Client: The target is a DUF1330 domain-containing protein, with this sequence: MPKGYWVSVYPTIEDPERLEAYNKLAGPAVAAGGGRLLAGIGGRVEAHEAGIADRVVLIEFDSFDQAVATRASAAYQQALAELPDGFERDFRIVEGRD

The starting nanobody, numbered sequentially like the target, is: QVQLVESGGGLAKPGGSLRLSCVATGTISRPAVMGWYRQAPGKDRELVAEILGRKYINYADSVKGRFTISRDDAKNAVYLQMSDLKSEDTAVYYCNIGTLLRYGYEVTIDSYWGQGTRVTVSS

Folding the sequences together gives this model.
């Protein structure tokens, strides 16, 4: 069964403290859905063309449907409510290859 | 159109047990999230338990070890077995089911709620 992935590309974050409440809740919510962090904080990013070289988070799930379900979970939706008003990121759920 | 009907609520004594049932009309295809929430008087609705996809289960800390969520796809049903009930469990309990809908490359969740079943735990 193909894996599912969260791919999150963040803008430059001038006040990272504004994401603290989200981060505190998001980690446990991802874990509850079986998510596995593959890339994130502390990893190098090399951006090209329209890319932004700030932060990319990659999380693997058992399947595409599991990745979608985890985003829809009560725990993750509670984490999303902690994001600052007007916060934007490029968040994608992607089906992998077998 | 999916409708959810909860049942199994009622009066229980502390230490007692109740089994809540949530039955959907029609076929629920591709459930992404199935869960139980509760709302006590004067409080916000809170998660009790949820099944994420096929096998991952998440419980609120306050009910871990006492409540068990399960599902029966043949009956289009979601259950909450409540054991060792406490007065703090008094609330209206709501069933929630979110289903995957796919439109080409886009996937969305349709969310359905029941009307609730009341649980009262008192001596």
């Amino acid at each position: 069964m193909p894996k599912g992935y969260w791919v999150s590309v963040y803008p430059t974050i001038e006040d990272p403290e504004r994401l603290e409440a989200y981060n505190k809740l998001a980690g446990p919510a991802v874990a509850a859905g079986g998510g596995r962090l593959l890339a994130g904080i502390g990893g190098r990013v090399e951006a090209h063309e329209a890319g932004i070289a700030d932060r990319v988070v990659l999380i693997e799930f058992d399947s595409f449907d599991q990745a979608v379900a985890t985003r829809a979970s009560a725990a993750y939706q509670q984490a999303l409510a902690e994001l600052p008003d007007g916060f934007e990121r490029d968040f994608r759920i992607v089906e992998g290859r077998d | 159109q999916v409708q959810l009907v909860e049942s199994g609520g009622g009066l229980a004594k502390p230490g007692g047990s109740l089994r809540l049932s949530c039955v959907a009309t029609g076929t629920i295809s591709r459930p992404a999230v199935m869960g139980w929430y509760r709302q006590a008087p004067g409080k916000d609705r809170e998660l009790v338990a949820e099944i994420l996809g096929r096998k991952y289960i998440n419980y609120a800390d306050s009910v871990k070890g006492r409540f068990t969520i399960s599902r029966d796809d043949a009956k289009n049903a979601v259950y909450l077995q409540m054991s060792d009930l406490k007065s703090e469990d008094t609330a209206v309990y709501y069933c929630n089911i979110g289903t995957l809908l796919r439109y080409g490359y886009e996937v969305t969740i349709d969310s359905y709620w029941g009307q609730g079943t009341r649980v009262t735990v008192s001596s």

Consultant: All structures and binding outcomes here come from computation, and none is a measurement.

Client: The first variant changes nanobody glycine 53 to isoleucine. This CDR2 glycine only grazes target Gln66 and Ala69. Is that a predicted improvement?

Consultant: No, a large predicted regression, with no reliable placement on the target. The loop may lack room for a branched side chain in these surroundings. We keep the starting design.

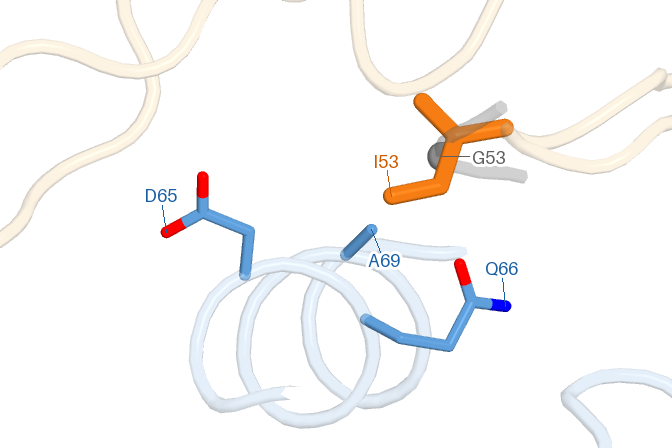
Glycine 53 to isoleucine near target Asp65, Gln66 and Ala69, with the old side chain gray, the new one orange and target residues blue. Only one of the repeated predictions is pictured each time, with dashes for its possible hydrogen bonds; the text counts only contacts that most of the models share.

Client: In CDR3, take glycine 98 to isoleucine and arginine 102 to tyrosine. Gly98 has no steady contact, and Arg102 brushes target Phe64. Is the pair an upgrade?

Consultant: Yes, a predicted upgrade, and now the best design so far. Ile98 rests on target Ala72, while Tyr102 packs against Phe64 and hydrogen-bonds to Asp65. Nanobody Val107 and Ile109 lose their contacts with Phe64 and Ala72, respectively. Tyrosine plausibly suits an aromatic residue beside an acid, though either mutation could explain the gain.

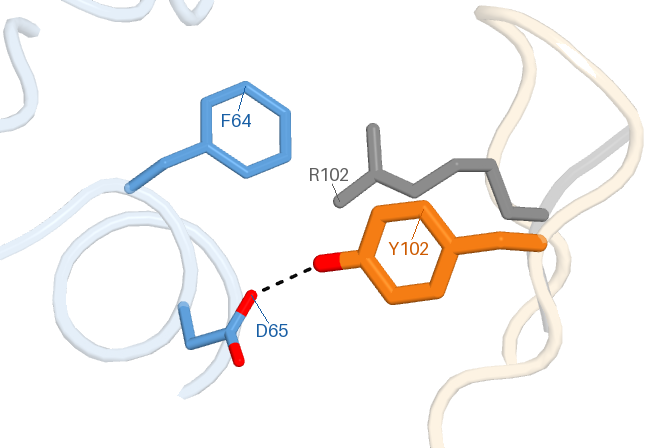
Arginine 102 to tyrosine, with target Phe64 and Asp65.

Client: Now combine glycine 53 to isoleucine, arginine 54 to glycine and tyrosine 56 to glycine. Gly53 grazes target Gln66 and Ala69, and Arg54 grazes Gln66. Tyr56 lies against Gly33, Gly34, Asp62 and Gln66, hydrogen-bonding to Asp62. Which way does predicted binding go?

Consultant: Upward in the prediction, so all three carry forward. Ile53 packs on target Asp65, while the new glycines only skim Gln66 and Ala32. Tyr56's contacts go, along with some from nanobody Tyr37, Leu52 and Asn58. Since isoleucine 53 fares badly alone in the starting design, the glycines may give the loop room to accommodate it.

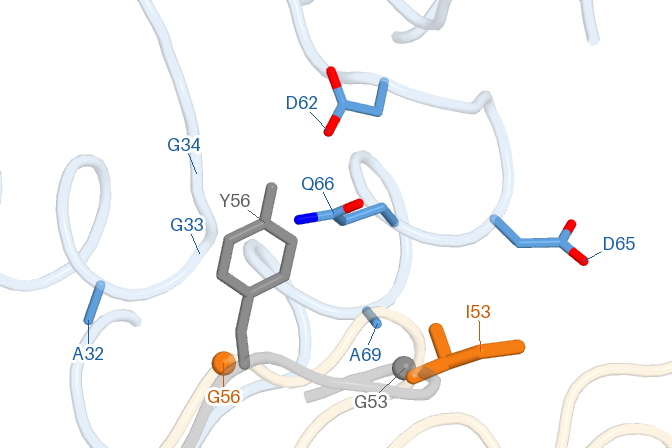
Tyrosine 56 to glycine and glycine 53 to isoleucine, with target Ala32, Gly33, Gly34, Asp62, Asp65, Gln66 and Ala69.

Client: CDR2's Leu52 sits against target Ala69, Thr70 and Ser73. Would leucine 52 to aspartate be expected to mature affinity?

Consultant: No, it sharply erodes predicted affinity, leaving no convincing bound arrangement. Pressing a charge against these small, uncharged residues probably strips away its water with little in return. Leucine stays.

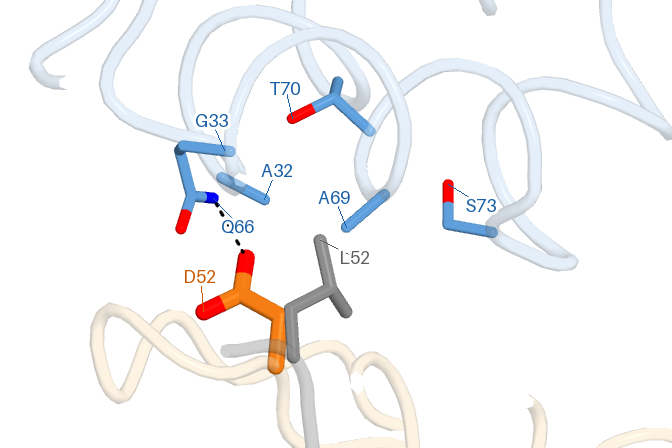
Leucine 52 to aspartate, with target Ala32, Gly33, Gln66, Ala69, Thr70 and Ser73.

Client: Arg30 in CDR1 forms a salt bridge with target Asp65. Estimate whether arginine 30 to lysine improves, impairs or maintains binding.

Consultant: It likely improves binding, by the prediction, and becomes the best design so far. Lys30 keeps the salt bridge and also packs against Asp65. Its slimmer tip may fit more easily while supplying the same charge.

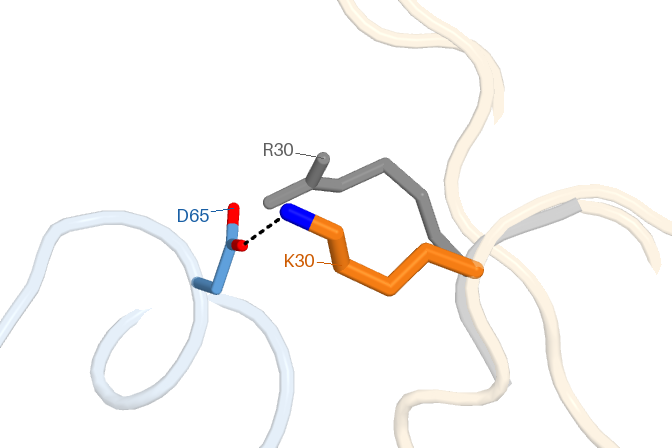
Arginine 30 to lysine, with target Asp65.

Client: What about leucine 52 to isoleucine, where leucine covers target Ala69, Thr70 and Ser73? Tighter, looser or the same?

Consultant: Looser, as modelled, so leucine remains. Ile52 keeps target Ser73 but trades Ala69 and Thr70 for Ala32 and Gly33. The two side chains are equally large and both nonpolar, so the position of the branch seems to matter.

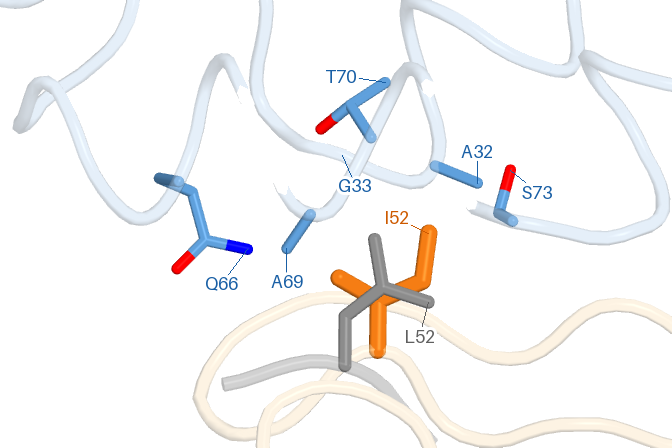
Leucine 52 to isoleucine, with target Ala32, Gly33, Gln66, Ala69, Thr70 and Ser73.

Client: Consider alanine 32 to isoleucine, leucine 100 to isoleucine and isoleucine 109 to leucine. In CDR1, Ala32 touches target Ala69. In CDR3, Leu100 packs on target Asp65 and Val68, and Ile109 just reaches Val68. Is this variant an improvement?

Consultant: Yes, a predicted improvement, and all three join the best design so far. Ile32 spans target Val68 and Ala69, Ile100 keeps leucine's contacts, and Leu109 settles onto Val68. Fuller nonpolar cover around that valine is a plausible cause, though the mutations' shares cannot be separated.

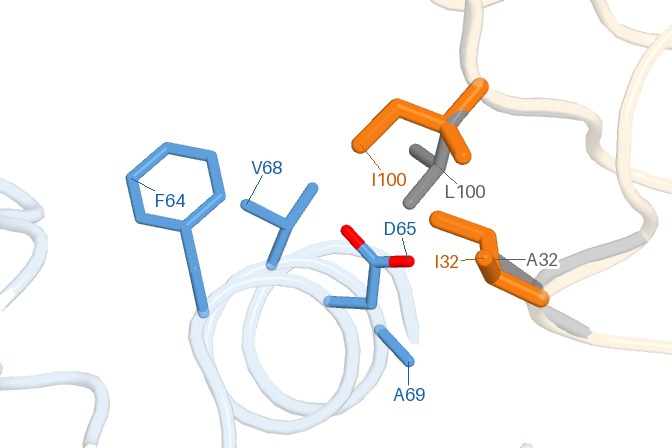
Leucine 100 to isoleucine and alanine 32 to isoleucine, with target Phe64, Asp65, Val68 and Ala69.

Client: Next come lysine 30 to tyrosine and tyrosine 102 to isoleucine. Lys30 pairs with target Asp65, while Tyr102 hydrogen-bonds to it and leans on Phe64. An upgrade?

Consultant: No, a steep predicted downgrade, and both are dropped. The complex becomes too uncertain to assign contacts. Removing both a positive charge and a hydrogen-bond donor from the partners of Asp65 may be responsible.

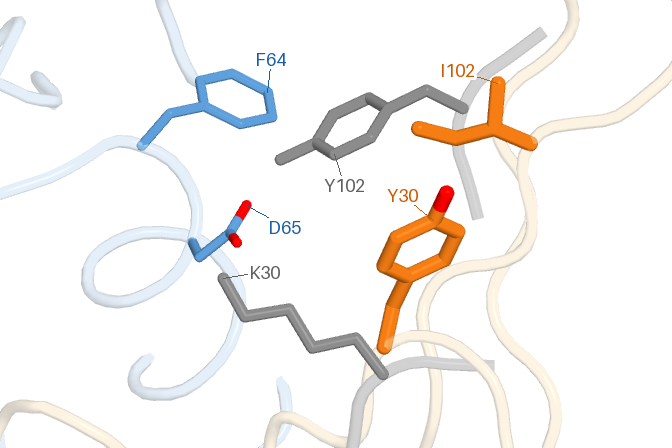
Lysine 30 to tyrosine and tyrosine 102 to isoleucine, laid onto the earlier design's pose, with target Phe64 and Asp65.

Client: In which direction does leucine 52 to glutamate push predicted binding? Leucine still contacts target Ala69, Thr70 and Ser73.

Consultant: Far downward in the prediction, with no dependable docking, so leucine stays. Glutamate reaches further than aspartate but presumably pays the same price for burying a charge.

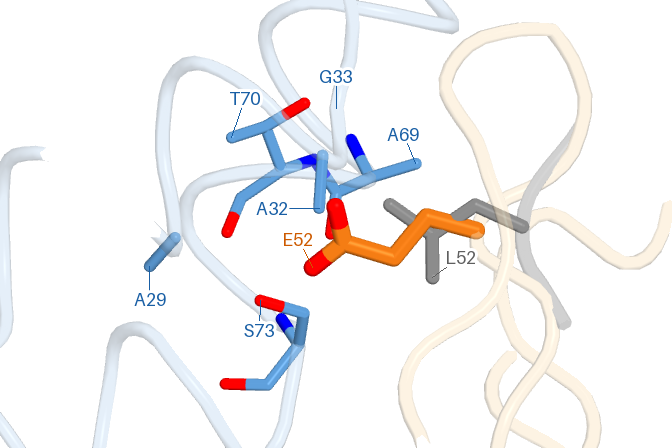
Leucine 52 to glutamate, laid onto the earlier design's pose, with target Ala29, Ala32, Gly33, Ala69, Thr70 and Ser73.

Client: Take glycine 54 to arginine, isoleucine 57 to leucine and valine 107 to leucine. Gly54 skims target Gln66, Ile57 skims Ala32, and Val107 is back against Phe64. Is that expected to mature affinity?

Consultant: No, predicted affinity erodes, and none is kept. Arg54 makes a backbone-mediated hydrogen bond with target Gln66, and both leucines preserve the old contacts. Nanobody Val33 and Ile53 gain packing, while Ile100 leaves target Asp65. These contacts don't explain the decline, although losing glycine's flexibility could contribute.

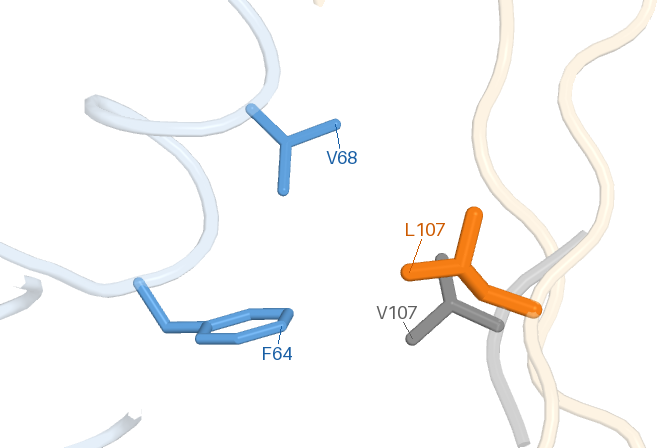
Valine 107 to leucine, with target Phe64 and Val68.

Client: Ser29 in CDR1 has no steady target contact. What is your estimate for serine 29 to aspartate?

Consultant: It likely maintains predicted binding, and serine stays. Asp29 makes no lasting contact either, so its charge probably remains in water. Nanobody Leu52 slips off target Thr70 without evident cost.

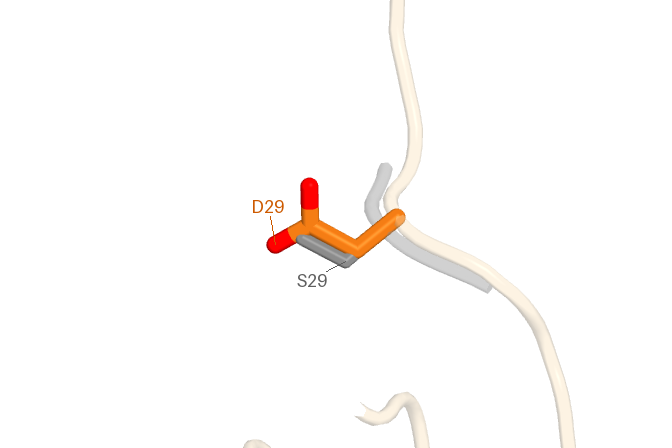
Serine 29 to aspartate, with no target residue close enough to draw.

Client: Nearby Pro31 also lacks a steady contact. Your verdict on proline 31 to isoleucine?

Consultant: About the same predicted binding, so it is not adopted. Ile31 stays clear of the target, although nanobody Lys30 regains some packing on target Asp65. The loop apparently tolerates losing proline's rigidity.

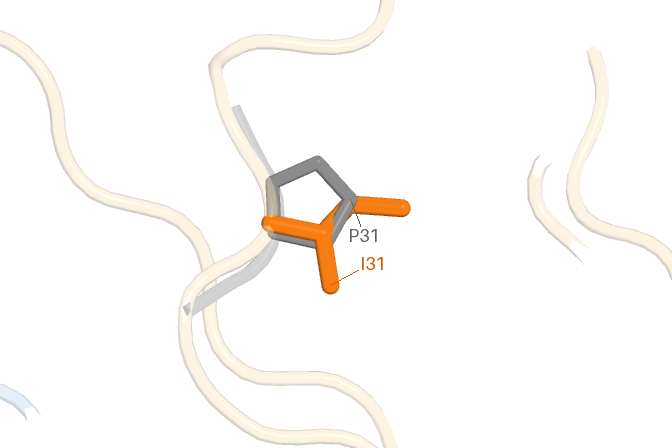
Proline 31 to isoleucine, with no target residue close enough to draw.

Client: Does tyrosine 103 to histidine represent an improvement? This CDR3 tyrosine has no consistent contact with the target.

Consultant: No, predicted binding is neither better nor worse, and tyrosine remains. His103 finds no partner either, so changing the ring probably matters little.

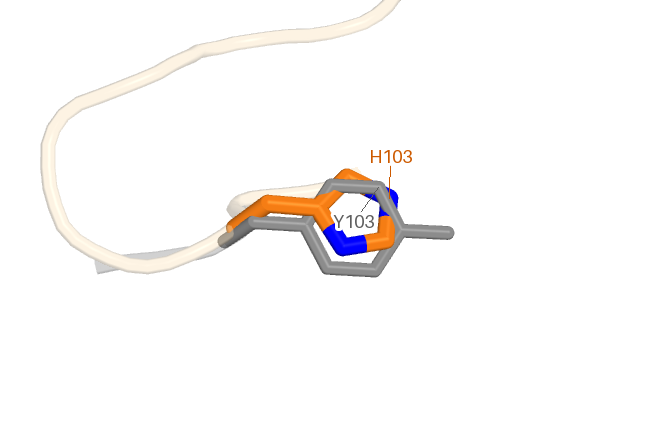
Tyrosine 103 to histidine, with no target residue close enough to draw.

Client: Combine proline 31 to isoleucine, isoleucine 57 to threonine and valine 107 to serine. Pro31 is out of contact, Ile57 brushes target Ala32, and Val107 rests on Phe64. Is that an upgrade?

Consultant: More of a sidegrade in the prediction, and it is set aside. Ile31 remains unengaged, Thr57 brushes target Ala32, and Ser107 lets go of Phe64. Nanobody Lys30 gains packing on target Asp65 as Ile100 loses it. Val107's contact looks dispensable, perhaps because Tyr102 also covers Phe64.

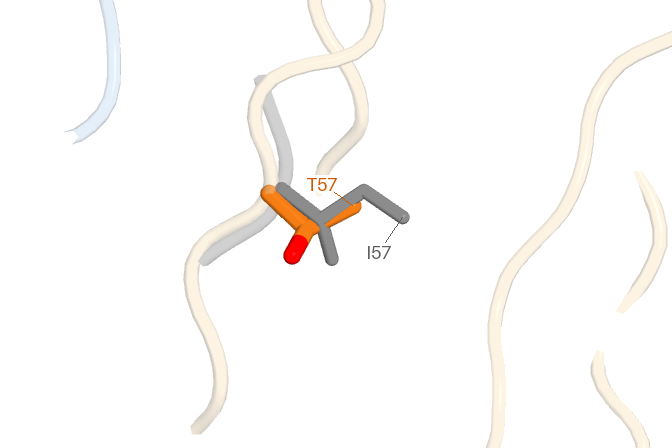
Isoleucine 57 to threonine, with no target residue close enough to draw.

Client: Ile100 packs against target Asp65 and Val68. Where does isoleucine 100 to valine push binding?

Consultant: Essentially nowhere, as computed, and isoleucine stays. The shorter Val100 only grazes both residues, and nanobody Leu109 loses target Val68. New packing by nanobody Lys30 on target Asp65 and Val33 on Ala72 may compensate.

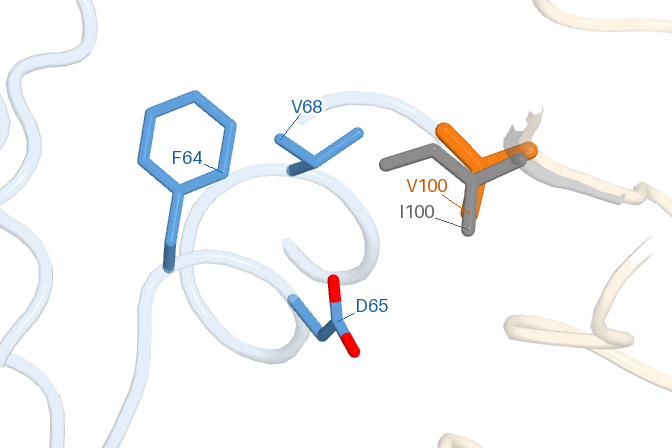
Isoleucine 100 to valine, with target Phe64, Asp65 and Val68.

Client: Now glutamate 50 to aspartate, glycine 54 to aspartate and leucine 109 to valine. CDR2's Glu50 packs on target Ser73 and Ala74 and hydrogen-bonds to the backbone of Ala74 and Ala75. Gly54 skims Gln66, and Leu109 rests on Val68. Would these be expected to mature affinity?

Consultant: No, they erode predicted affinity and are discarded. Asp50 retains only the bond to target Ala74, and Val109 scarcely reaches Val68. Nanobody Ile53 and Asn58 also lose packing. Asp54 gains hydrogen bonds with target Ser63 and Gln66, and nanobody Lys55 gains contacts including a salt bridge to Asp62. Those additions may not offset the shorter reach at 50 and 109.

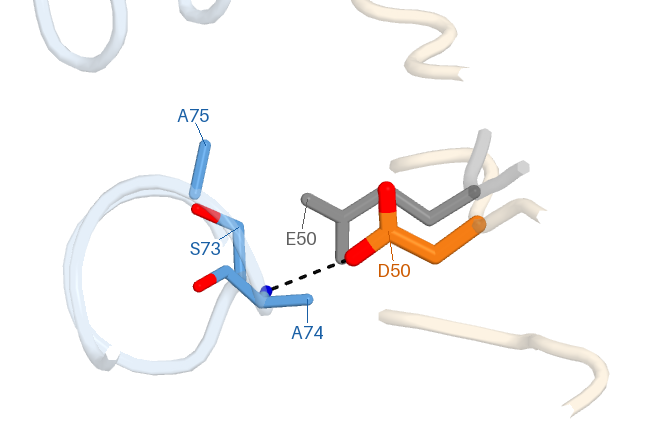
Glutamate 50 to aspartate, with target Ser73, Ala74 and Ala75.

Client: Estimate leucine 52 to isoleucine in the present best design so far, where leucine meets target Ala69, Thr70 and Ser73.

Consultant: It likely impairs binding, severely this time, with no trustworthy predicted complex. Branching next to the backbone again seems a poor fit, and leucine is retained.

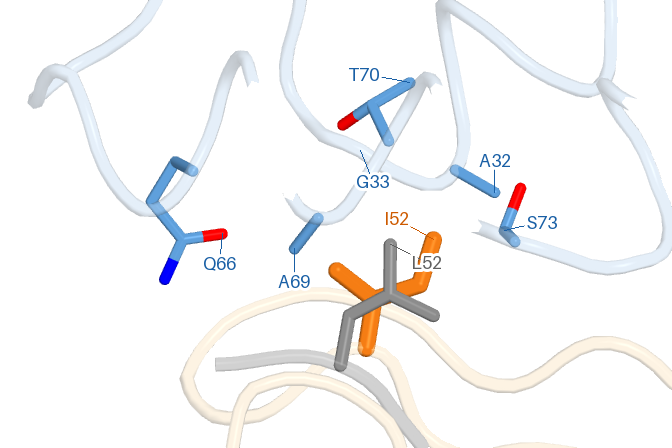
Leucine 52 to isoleucine, with target Ala32, Gly33, Gln66, Ala69, Thr70 and Ser73.

Client: Give a verdict on lysine 30 to tyrosine, glutamate 50 to serine and isoleucine 98 to phenylalanine. Lys30 pairs with target Asp65, Glu50 engages Ser73 through Ala75, and Ile98 now only grazes Ala72.

Consultant: Much looser in the prediction, with no credible binding arrangement, so none carries forward. Tyrosine lacks lysine's charge, serine lacks glutamate's reach, and phenylalanine adds bulk. Any of these could be responsible.

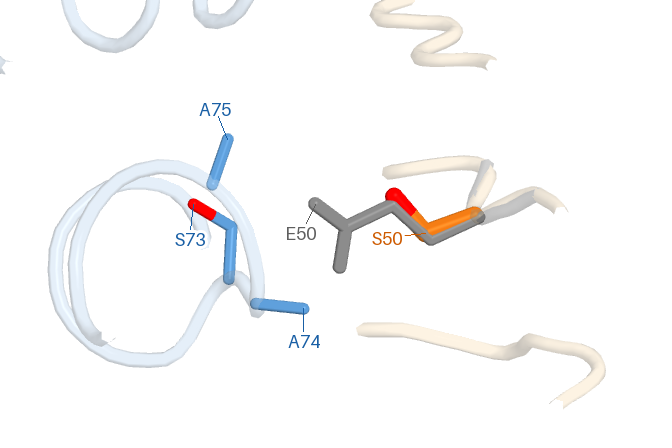
Glutamate 50 to serine, laid onto the earlier design's pose, with target Ser73, Ala74 and Ala75.

Client: Take isoleucine 32 to phenylalanine, glutamate 50 to tryptophan and valine 107 to methionine. Ile32 covers target Val68 and Ala69, Glu50 bonds to the backbone of Ala74 and Ala75, and Val107 touches Phe64. An improvement?

Consultant: No, a major predicted regression, and the variant finds no well-defined position on the target. Tryptophan cannot accept glutamate's hydrogen bonds, and the larger side chains may crowd the interface, but no single mutation can be blamed.

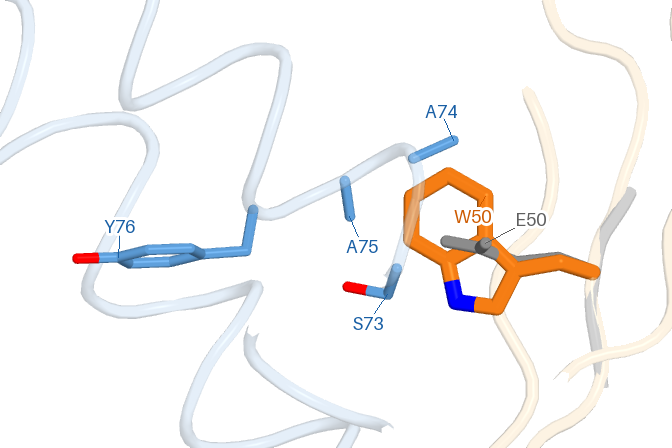
Glutamate 50 to tryptophan, laid onto the earlier design's pose, with target Ser73, Ala74, Ala75 and Tyr76.

Client: Which design is best overall?

Consultant: The one that adds Ile32, Ile100 and Leu109 to the earlier Lys30, Ile53, Gly54, Gly56, Ile98 and Tyr102. It is predicted to bind far better than the start, with a confidently modelled interface. Its sequence is: QVQLVESGGGLAKPGGSLRLSCVATGTISKPIVMGWYRQAPGKDRELVAEILIGKGINYADSVKGRFTISRDDAKNAVYLQMSDLKSEDTAVYYCNIITILYYGYEVTLDSYWGQGTRVTVSS

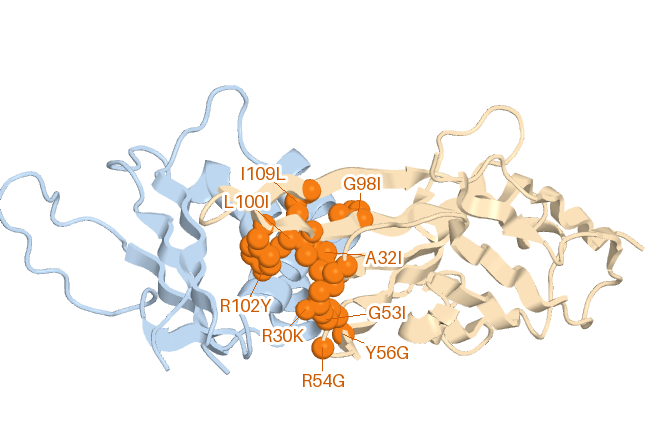
The whole final complex, with the target pale blue, the nanobody pale orange and side chains that differ from the start as orange spheres.

Client: So what does this target want from a binder?

Consultant: The predictions favor close nonpolar packing along its mostly helical stretch from Phe64 to Ala75, secured by a few polar contacts. Target Asp65 suits a positive partner at nanobody position 30, with lysine preferred to arginine. Nanobody Tyr102 hydrogen-bonds to that same acid while covering Phe64. Target Val68 and Ala69 suit aliphatic side chains, supplied by nanobody Ile32, Val33, Ile100 and Leu109.

In CDR2, the predictions favor leucine at 52, against target Ala69, Thr70 and Ser73, and glutamate at 50, reaching the backbone of Ala74 and Ala75. Nanobody Leu47 and Asn58 pack against those two alanines. Ile53 is favored in the company of glycines at 54 and 56.

They argue against acids or isoleucine at 52. Replacing Glu50 or Gly54, or putting tyrosine at 30, also looks unfavorable, though that evidence comes only from combined mutations. Nanobody positions 29, 31 and 103 make no steady contact, and their mutations leave predicted binding about the same.